# Fitting a nanobody to a GIY-YIG nuclease family protein

A tryptophan offers its broad ring from a helix near the end of this target, a GIY-YIG nuclease family protein from a Dehalococcoidia bacterium. The surrounding site includes strands, loops and several arginines. The binder is a nanobody (VHH), with residues numbered sequentially along its chain.

Target sequence: MAINKPWLRFTRENVEKAPDCQGIYEICSLTPEGKRLWRLGKVHNLRQRLITRLTDPPPPENCYFRYFEAGLSHDIDVLAGALFDSYTRPAREAWEEENKP

Starting nanobody: QVQLVESGGGSVQPGGSLRLSCVVSGYTFSVNLVGWFRQVPGKGLEWVSGISRRRGKTYYADSVKGRFTISQDNAKNTVYLQMNSLKPEDTAMYYCAAFILDPRRNGLTIYWGKGTQVTVSS

Here is the predicted structure of the unmutated complex.
Amino acid sequence: MAINKPWLRFTRENVEKAPDCQGIYEICSLTPEGKRLWRLGKVHNLRQRLITRLTDPPPPENCYFRYFEAGLSHDIDVLAGALFDSYTRPAREAWEEENKP
Amino acid sequence: QVQLVESGGGSVQPGGSLRLSCVVSGYTFSVNLVGWFRQVPGKGLEWVSGISRRRGKTYYADSVKGRFTISQDNAKNTVYLQMNSLKPEDTAMYYCAAFILDPRRNGLTIYWGKGTQVTVSS
């Protein structure tokens, strides 16, 4: 798991507390069957990106999010890759395959 | 914006076969990959298999290689999982999921189906 932080309810109030810096994030919905990842990514501005995720497209019900603030010593591409691997290895491989020459 | 409906689950004896279907609707042109996951109550999701939409490349977890075959019919927006040589440990709720990769390579969005039960027992 690339992000080792508590889950927060995915609300505008909590999202606006996110830092104005680069990082990685993940958003899930909690269903009766368990946690389901909805979106994850890397971004140059965590707060700005998380705000857009509140509305476009609208999130599923009962969402939670978390993020990792990436400092200058971090390689955000490496962090994003580790996050993809922790959830959806075939999706990362498919993404890499679709972007090859 | 993408909906997925699974079908084809049921009960079979060890060594039996089942074919799962996943019908994908909505903004299907944006879907890059469809995957199958399974879950045993009280445990986390386990990835089973995936197929890329554009190139048709298939992926399998080690635990199902040689027994399960994933395929797609893009004219019907349907993905299939043929499950042969079923074992009791394959018993789970099976979910299909559609993966949408951000065109600018910054993220991933996943839509989930509601699942179909597979039970393998004597």

All structures and binding effects here come from computation, not experiment. Each variant is made from, and compared with, the best design so far, called the current lead. At the outset, the binder's CDR3 loop pairs its backbone with target Trp38, Leu40 and Lys42, while CDR1 and CDR2 face the helix carrying target Trp95.

## Arginine 105 to glycine

What happens when this CDR3 position loses its side chain?

Prediction: The mutation is predicted to be harmless, with no clear gain, so the starting design stays. Arg105 lies against target Trp95 and hydrogen-bonds to Asn99, whereas glycine only grazes Trp95 and Lys42. The arginine's contacts appear dispensable.

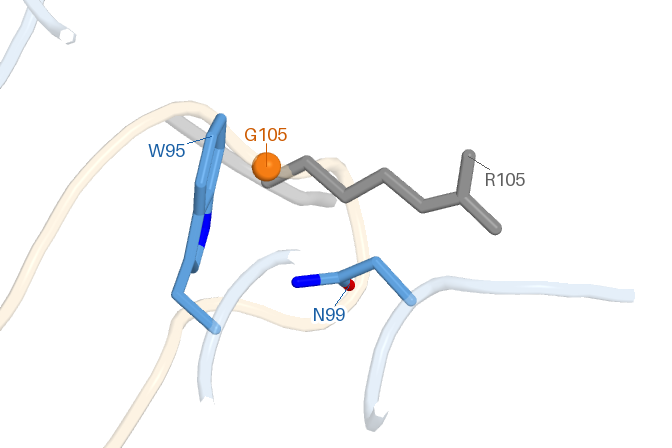
Arginine 105 to glycine beside target Trp95 and Asn99, with the old side chain gray, the new residue orange and target residues blue. These views use one predicted model apiece and draw its polar contacts as dashes; the description keeps to bonds found in a majority of the models.

## Leucine 108 to lysine

How does a positive charge fare at this CDR3 position?

Prediction: The predicted effect is strongly negative. Leu108 makes a backbone hydrogen bond with target Leu40 and nestles against Leu40 and Phe84. With lysine, no reliable binding arrangement emerges, probably because a charge is costly to bury among those nonpolar groups.

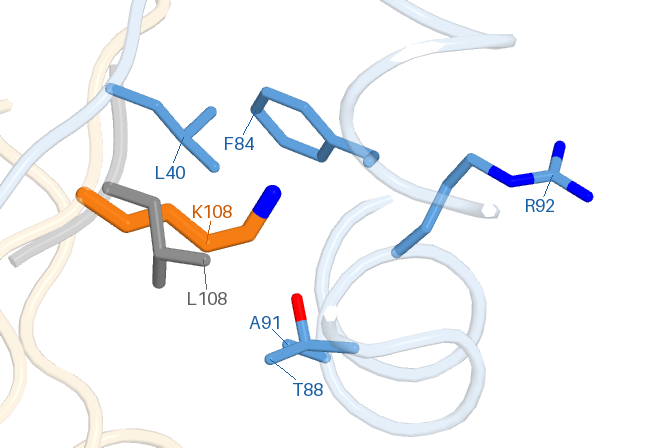
Leucine 108 to lysine, overlaid on the earlier design's pose, near target Leu40 and Phe84.

## Arginine 105 to glycine and glycine 107 to proline

What follows when both CDR3 mutations are made together?

Prediction: The pair is predicted to be very harmful. The binder's placement becomes uncertain, leaving no trustworthy contacts. Gly107 originally just brushes target Leu40, Gly41 and Phe84. Since Gly105 alone is tolerated, proline is the likelier cause: its ring restricts the backbone right beside the strand pairing.

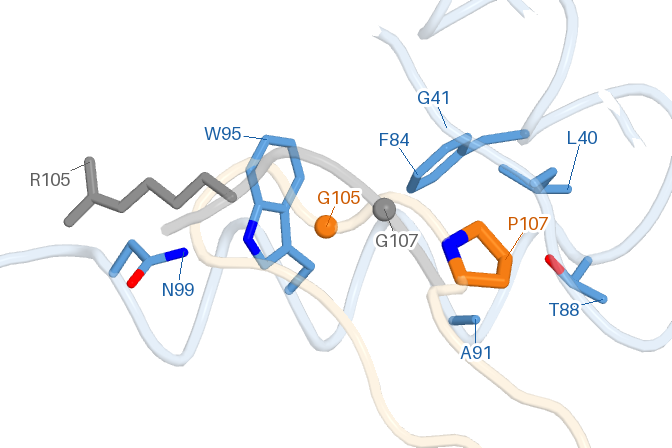
Arginine 105 to glycine and glycine 107 to proline, overlaid on the earlier pose, with target Leu40, Gly41, Phe84 and Trp95.

## Tyrosine 111 to leucine

Can leucine stand in for this CDR3 aromatic?

Prediction: The predicted effect is large and negative. Tyr111 only skims target Trp38 and Pro57, yet the variant has no dependable docking position. Such light contacts do not explain the loss; the tyrosine may support the binder's own loop.

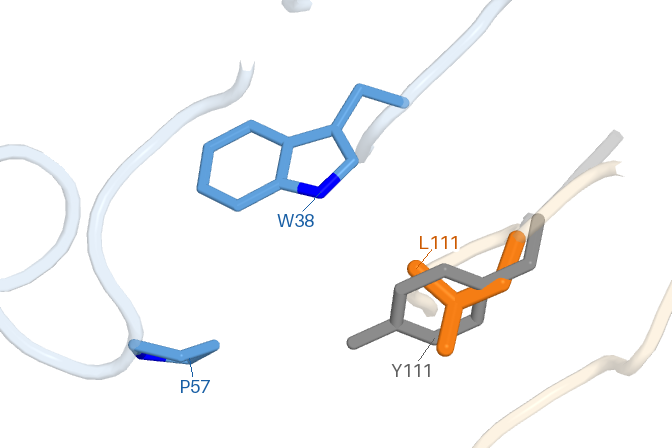
Tyrosine 111 to leucine near target Trp38 and Pro57.

## Leucine 33 to tyrosine and glycine 107 to glutamate

What does a ring in CDR1 do alongside an acid in CDR3?

Prediction: Together they are predicted to be helpful, and this variant becomes the current lead. The binder shifts, and position 33 trades target Pro90 for Ala94. Glu107 reaches where glycine cannot, hydrogen-bonding to target Tyr25 and forming salt bridges with Arg39 and Arg53. An acid suits that basic patch, although neither mutation can be credited alone.

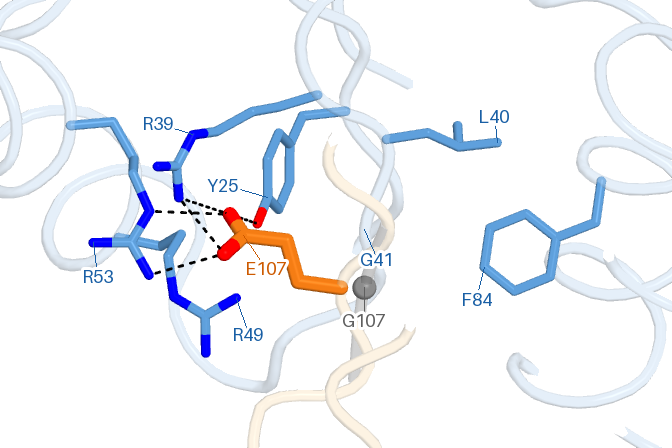
Glycine 107 to glutamate among target Tyr25, Arg39, Arg49 and Arg53.

## Threonine 109 to methionine

How does a longer, nonpolar side chain fare in this stretch of CDR3?

Prediction: Methionine is predicted to be harmful. Both residues rest against target Arg39, so the extra length finds no new partner. Threonine branches close to the backbone, which favors an extended strand and may help the neighboring residues pair with the target.

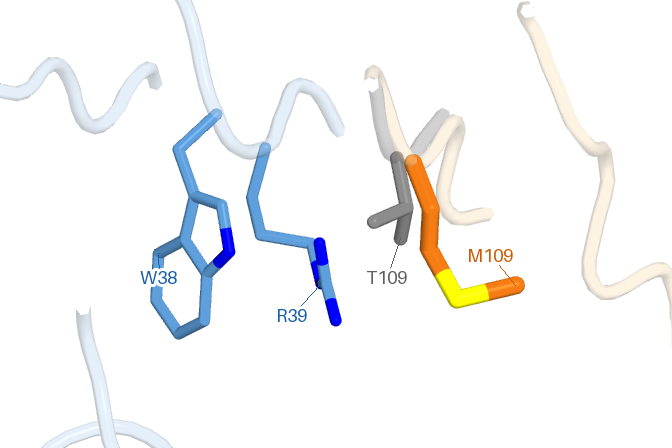
Threonine 109 to methionine beside target Trp38 and Arg39.

## Leucine 101 to phenylalanine

What does an aromatic ring do at this CDR3 position?

Prediction: The predicted effect is neutral, and the current lead keeps Leu101. Either side chain leans on target Trp95. In this setting, the ring adds bulk without reaching anything new.

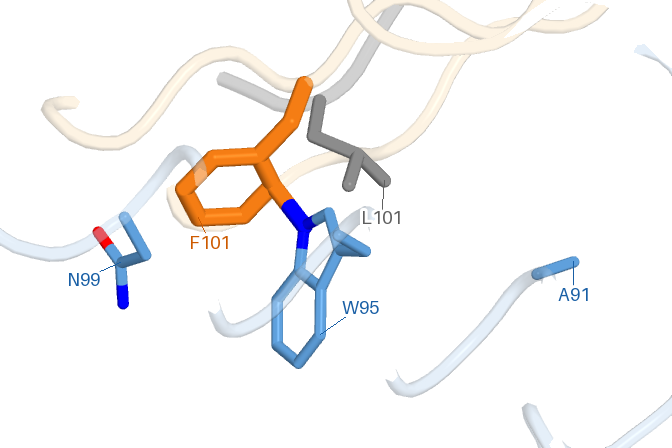
Leucine 101 to phenylalanine near target Ala91, Trp95 and Asn99.

## Threonine 109 to asparagine

What happens with a small amide here?

Prediction: The predicted effect is negative. Asparagine keeps threonine's contact with target Arg39 and adds a hydrogen bond to it. The contacts therefore do not account for the decline, but asparagine, like methionine, lacks threonine's strand-favoring branch.

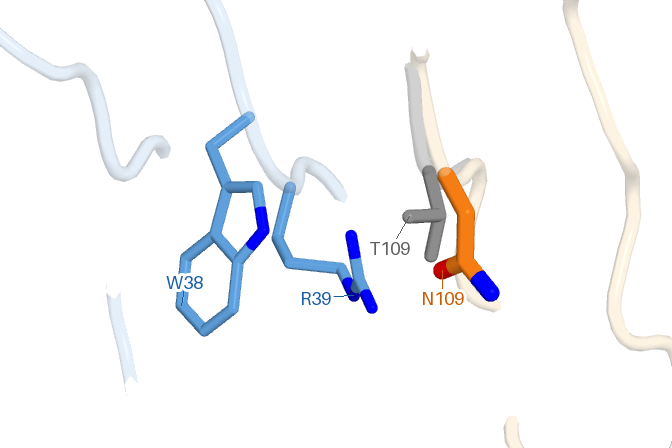
Threonine 109 to asparagine beside target Trp38 and Arg39.

## Phenylalanine 99 to tryptophan and threonine 109 to arginine

How does CDR3 respond to these two larger side chains?

Prediction: This combination is predicted to be severely harmful. Binder Trp99 reaches target Ala91, where phenylalanine has no consistent contact in the current lead. However, Arg109 puts a positive charge beside target Arg39, and binder Gln39 loses its hydrogen bond to target Arg36. Repulsion is plausible, though the tryptophan may share the blame.

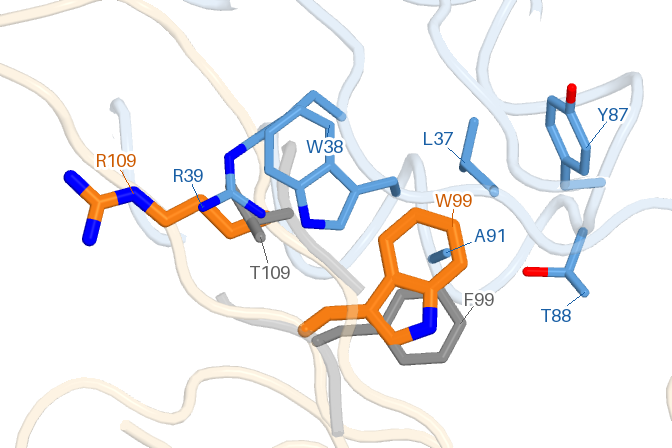
Phenylalanine 99 to tryptophan and threonine 109 to arginine, with target Arg39, Thr88 and Ala91.

## Arginine 105 to glycine

What does this mutation do with Tyr33 and Glu107 present?

Prediction: Here the predicted effect is positive, giving a new lead. In the shifted complex, Arg105 makes a backbone hydrogen bond to target Arg49 but sits close to the like charge of Arg53. Glycine removes that charge and only grazes target Trp95. Binder Glu107 leaves target Arg39 and settles against Val43 and Arg49, while binder Leu101 gains target Arg92. Reduced repulsion and a freer loop may both contribute.

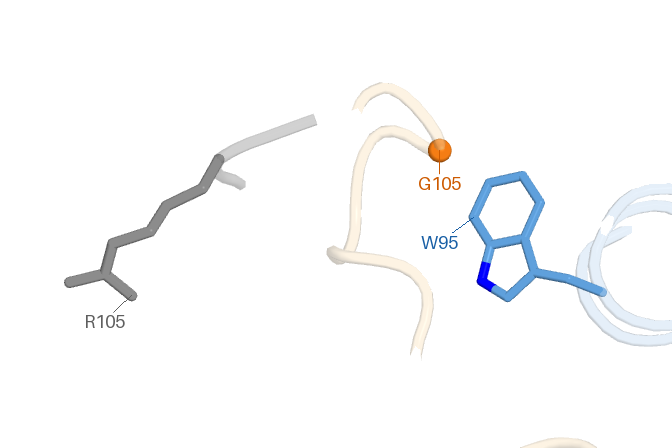
Arginine 105 to glycine near target Trp95, with the old binder overlaid on the new pose.

## Glutamate 107 to aspartate

Does the length of this acid matter?

Prediction: Shortening it is predicted to be harmful. Aspartate retains the hydrogen bond to target Tyr25 and the salt bridges with Arg49 and Arg53, but loses glutamate's close fit against Tyr25, Val43 and Arg49. The extra methylene seems to supply useful surface contact beyond the charge.

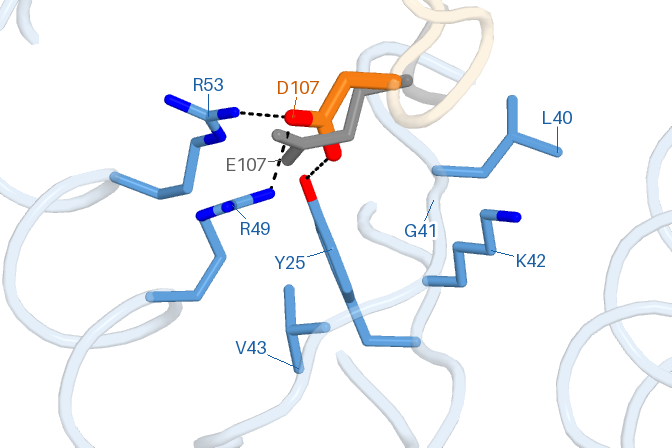
Glutamate 107 to aspartate among target Tyr25, Val43, Arg49 and Arg53.

## Glycine 105 to leucine

What about an uncharged side chain at this position?

Prediction: Leucine has a negative predicted effect. It replaces glycine's faint touch on target Trp95 with the backbone hydrogen bond to Arg49 seen with arginine. Binder Glu107 regains target Arg39 but loses Val43, and binder Leu101 loses target Arg92. Since leucine is neutral, glycine's advantage probably involves small size or flexibility, beyond simply removing a charge.

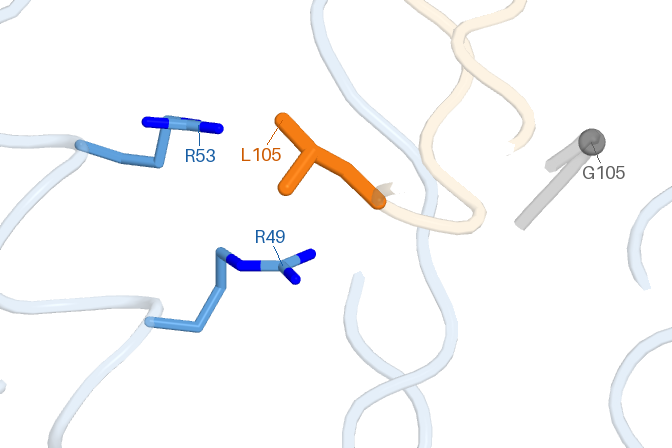
Glycine 105 to leucine near target Arg49 and Arg53, with the old binder overlaid on the new pose.

## Leucine 101 to phenylalanine

How does the ring fare with Gly105 in the loop?

Prediction: It is predicted to be helpful, and the variant becomes the current lead. Leucine touches target Arg92 and Trp95; phenylalanine keeps both and extends to Phe84 and Ala91. The earlier, neutral attempt differs only in having Arg105, suggesting that glycine lets the loop seat the ring in this largely nonpolar hollow.

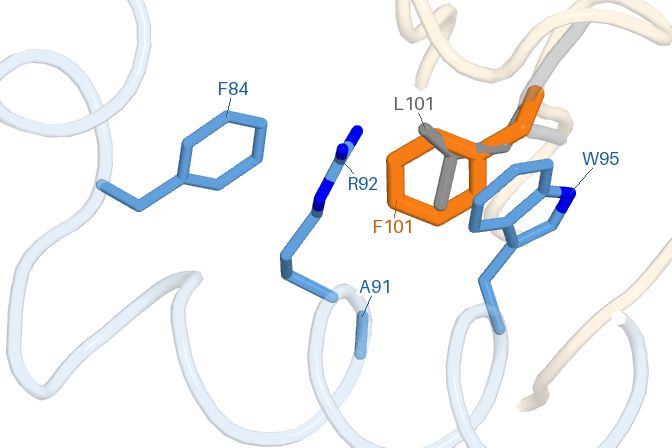
Leucine 101 to phenylalanine among target Phe84, Ala91, Arg92 and Trp95.

## Tyrosine 33 to aspartate

How does a short acid fare in CDR1?

Prediction: The predicted effect is sharply negative. Tyr33 now covers target Pro90, Ala91 and Ala94, whereas aspartate scarcely reaches the alanines. Binder Phe101 also loses target Phe84. This nonpolar helix face seems to need broad coverage and offers little to compensate a charge.

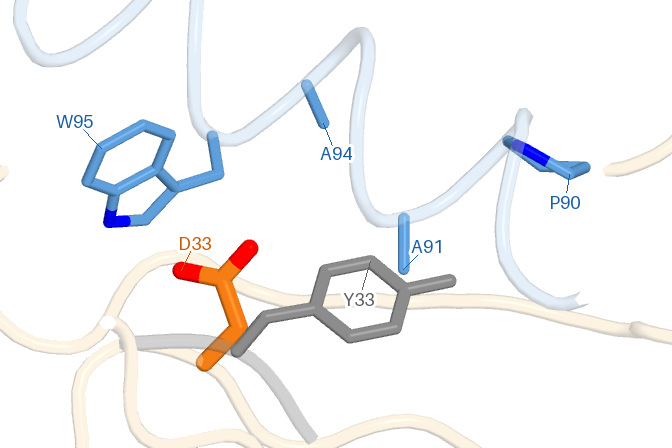
Tyrosine 33 to aspartate facing target Pro90, Ala91 and Ala94.

## Tyrosine 33 to lysine

What about a longer side chain with a positive charge?

Prediction: Lysine is predicted to be very harmful. Of tyrosine's partners it keeps only target Ala94, and it forms no salt bridge with nearby Glu93. Binder Asn32 also loses target Trp95. With either charge faring badly, the ring's broad surface is probably what matters.

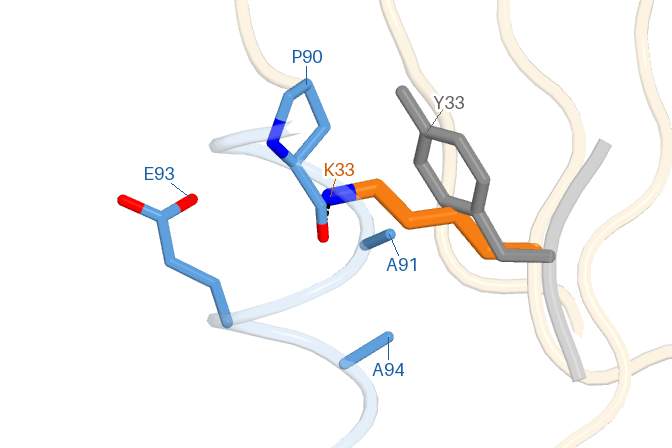
Tyrosine 33 to lysine near target Pro90, Ala91, Glu93 and Ala94.

## Phenylalanine 101 to leucine and tyrosine 111 to aspartate

What follows when both of these CDR3 rings are replaced?

Prediction: The predicted effect of the pair is negative. Leu101 holds only target Trp95, giving up Phe84, Ala91 and Arg92. Asp111 still brushes target Trp38 but no longer Pro57. Leucine at 101 is already predicted to trail phenylalanine in this setting, so aspartate's share is unclear.

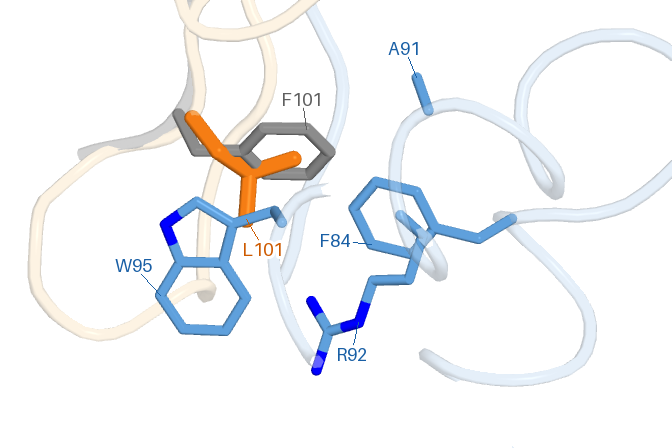
Phenylalanine 101 to leucine among target Phe84, Ala91, Arg92 and Trp95.

## Leucine 108 to tyrosine

How does an aromatic side chain fit here?

Prediction: The mutation is predicted to be harmful. Tyrosine preserves leucine's backbone bond and contacts with target Leu40 and Phe84, and adds Thr88 and Arg92. Meanwhile, binder Phe101 loses target Phe84. The two binder rings may compete for the same space, so a longer reach need not mean a better fit.

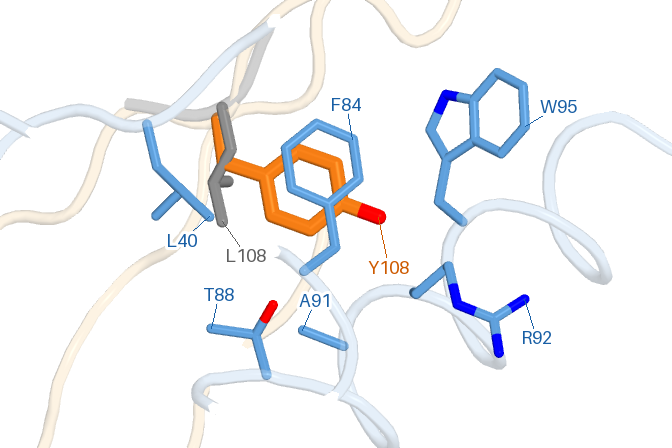
Leucine 108 to tyrosine among target Leu40, Phe84, Thr88 and Arg92.

## Phenylalanine 101 to histidine

Can a different ring do the same job?

Prediction: Histidine's predicted effect is negative. It stays against target Arg92 and Trp95 but loses Phe84 and Ala91, and binder Arg55 loses its salt bridge to target Glu97. Smaller and more polar, histidine probably fills the hollow less well, much as leucine falls short.

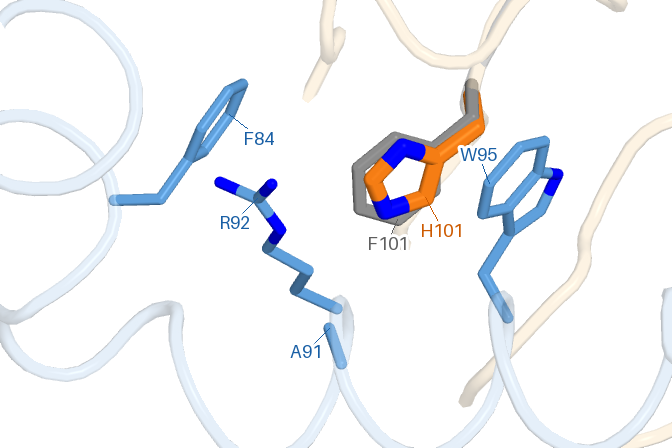
Phenylalanine 101 to histidine among target Phe84, Ala91, Arg92 and Trp95.

## Tyrosine 33 to alanine and tyrosine 111 to asparagine

What happens when both tyrosines become smaller, uncharged residues?

Prediction: The pair is predicted to be harmful. Ala33 loses target Pro90 and Ala91 and hardly reaches Ala94, while Asn111 gives up the light contacts with target Trp38 and Pro57. Uncovering the helix fits the other results at position 33, but the two effects cannot be separated.

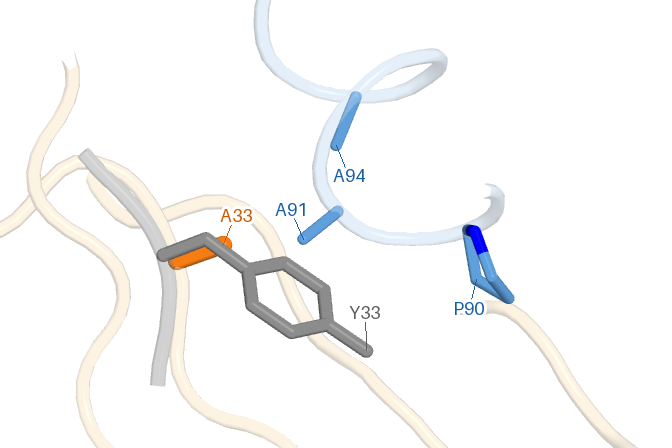
Tyrosine 33 to alanine facing target Pro90, Ala91 and Ala94.

## The resulting design

The best design carries four mutations: leucine 33 to tyrosine, leucine 101 to phenylalanine, arginine 105 to glycine and glycine 107 to glutamate. Their combined predicted effect is strongly positive relative to the start, and the interface is modelled with confidence.

Final nanobody: QVQLVESGGGSVQPGGSLRLSCVVSGYTFSVNYVGWFRQVPGKGLEWVSGISRRRGKTYYADSVKGRFTISQDNAKNTVYLQMNSLKPEDTAMYYCAAFIFDPRGNELTIYWGKGTQVTVSS

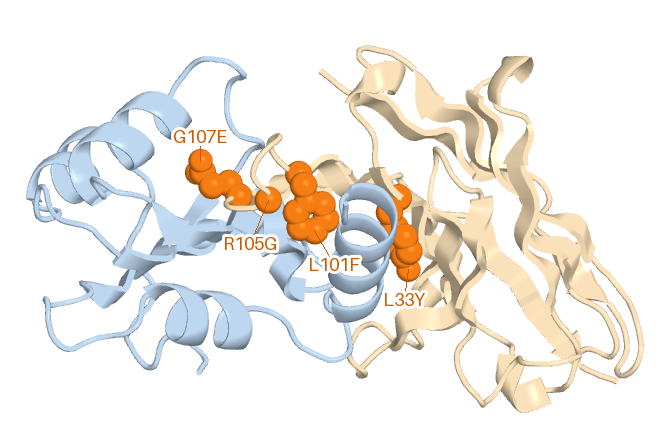
The whole final complex, with the target pale blue, the binder pale orange and side chains that differ from the start as orange spheres.

## What this target wants from a binder

The predictions favor a CDR3 that runs along the target's strand, with binder Asn106, Leu108 and Ile110 pairing their backbones with target Lys42, Leu40 and Trp38. Within that stretch, they favor glutamate at 107 for target Tyr25, Val43, Arg49 and Arg53, a compact nonpolar leucine at 108, and threonine at 109.

Against the helix, they favor broad rings: binder Tyr33 over target Pro90, Ala91 and Ala94, and binder Phe101 among target Phe84, Ala91, Arg92 and Trp95. The gain from Phe101 appears only once position 105 is glycine. CDR2 contacts with target Glu97 and Glu98, and framework contacts with target Arg36 and Tyr87, complete the modelled interface, though those binder positions are not varied.

The predictions disfavor either charge at binder position 33, lysine or tyrosine at 108, smaller residues at 101, and bulk at 105 once Glu107 is present. Proline at 107 and arginine at 109 are suspect, although each is tested only alongside another mutation. They also favor keeping Tyr111, despite how lightly it touches the target.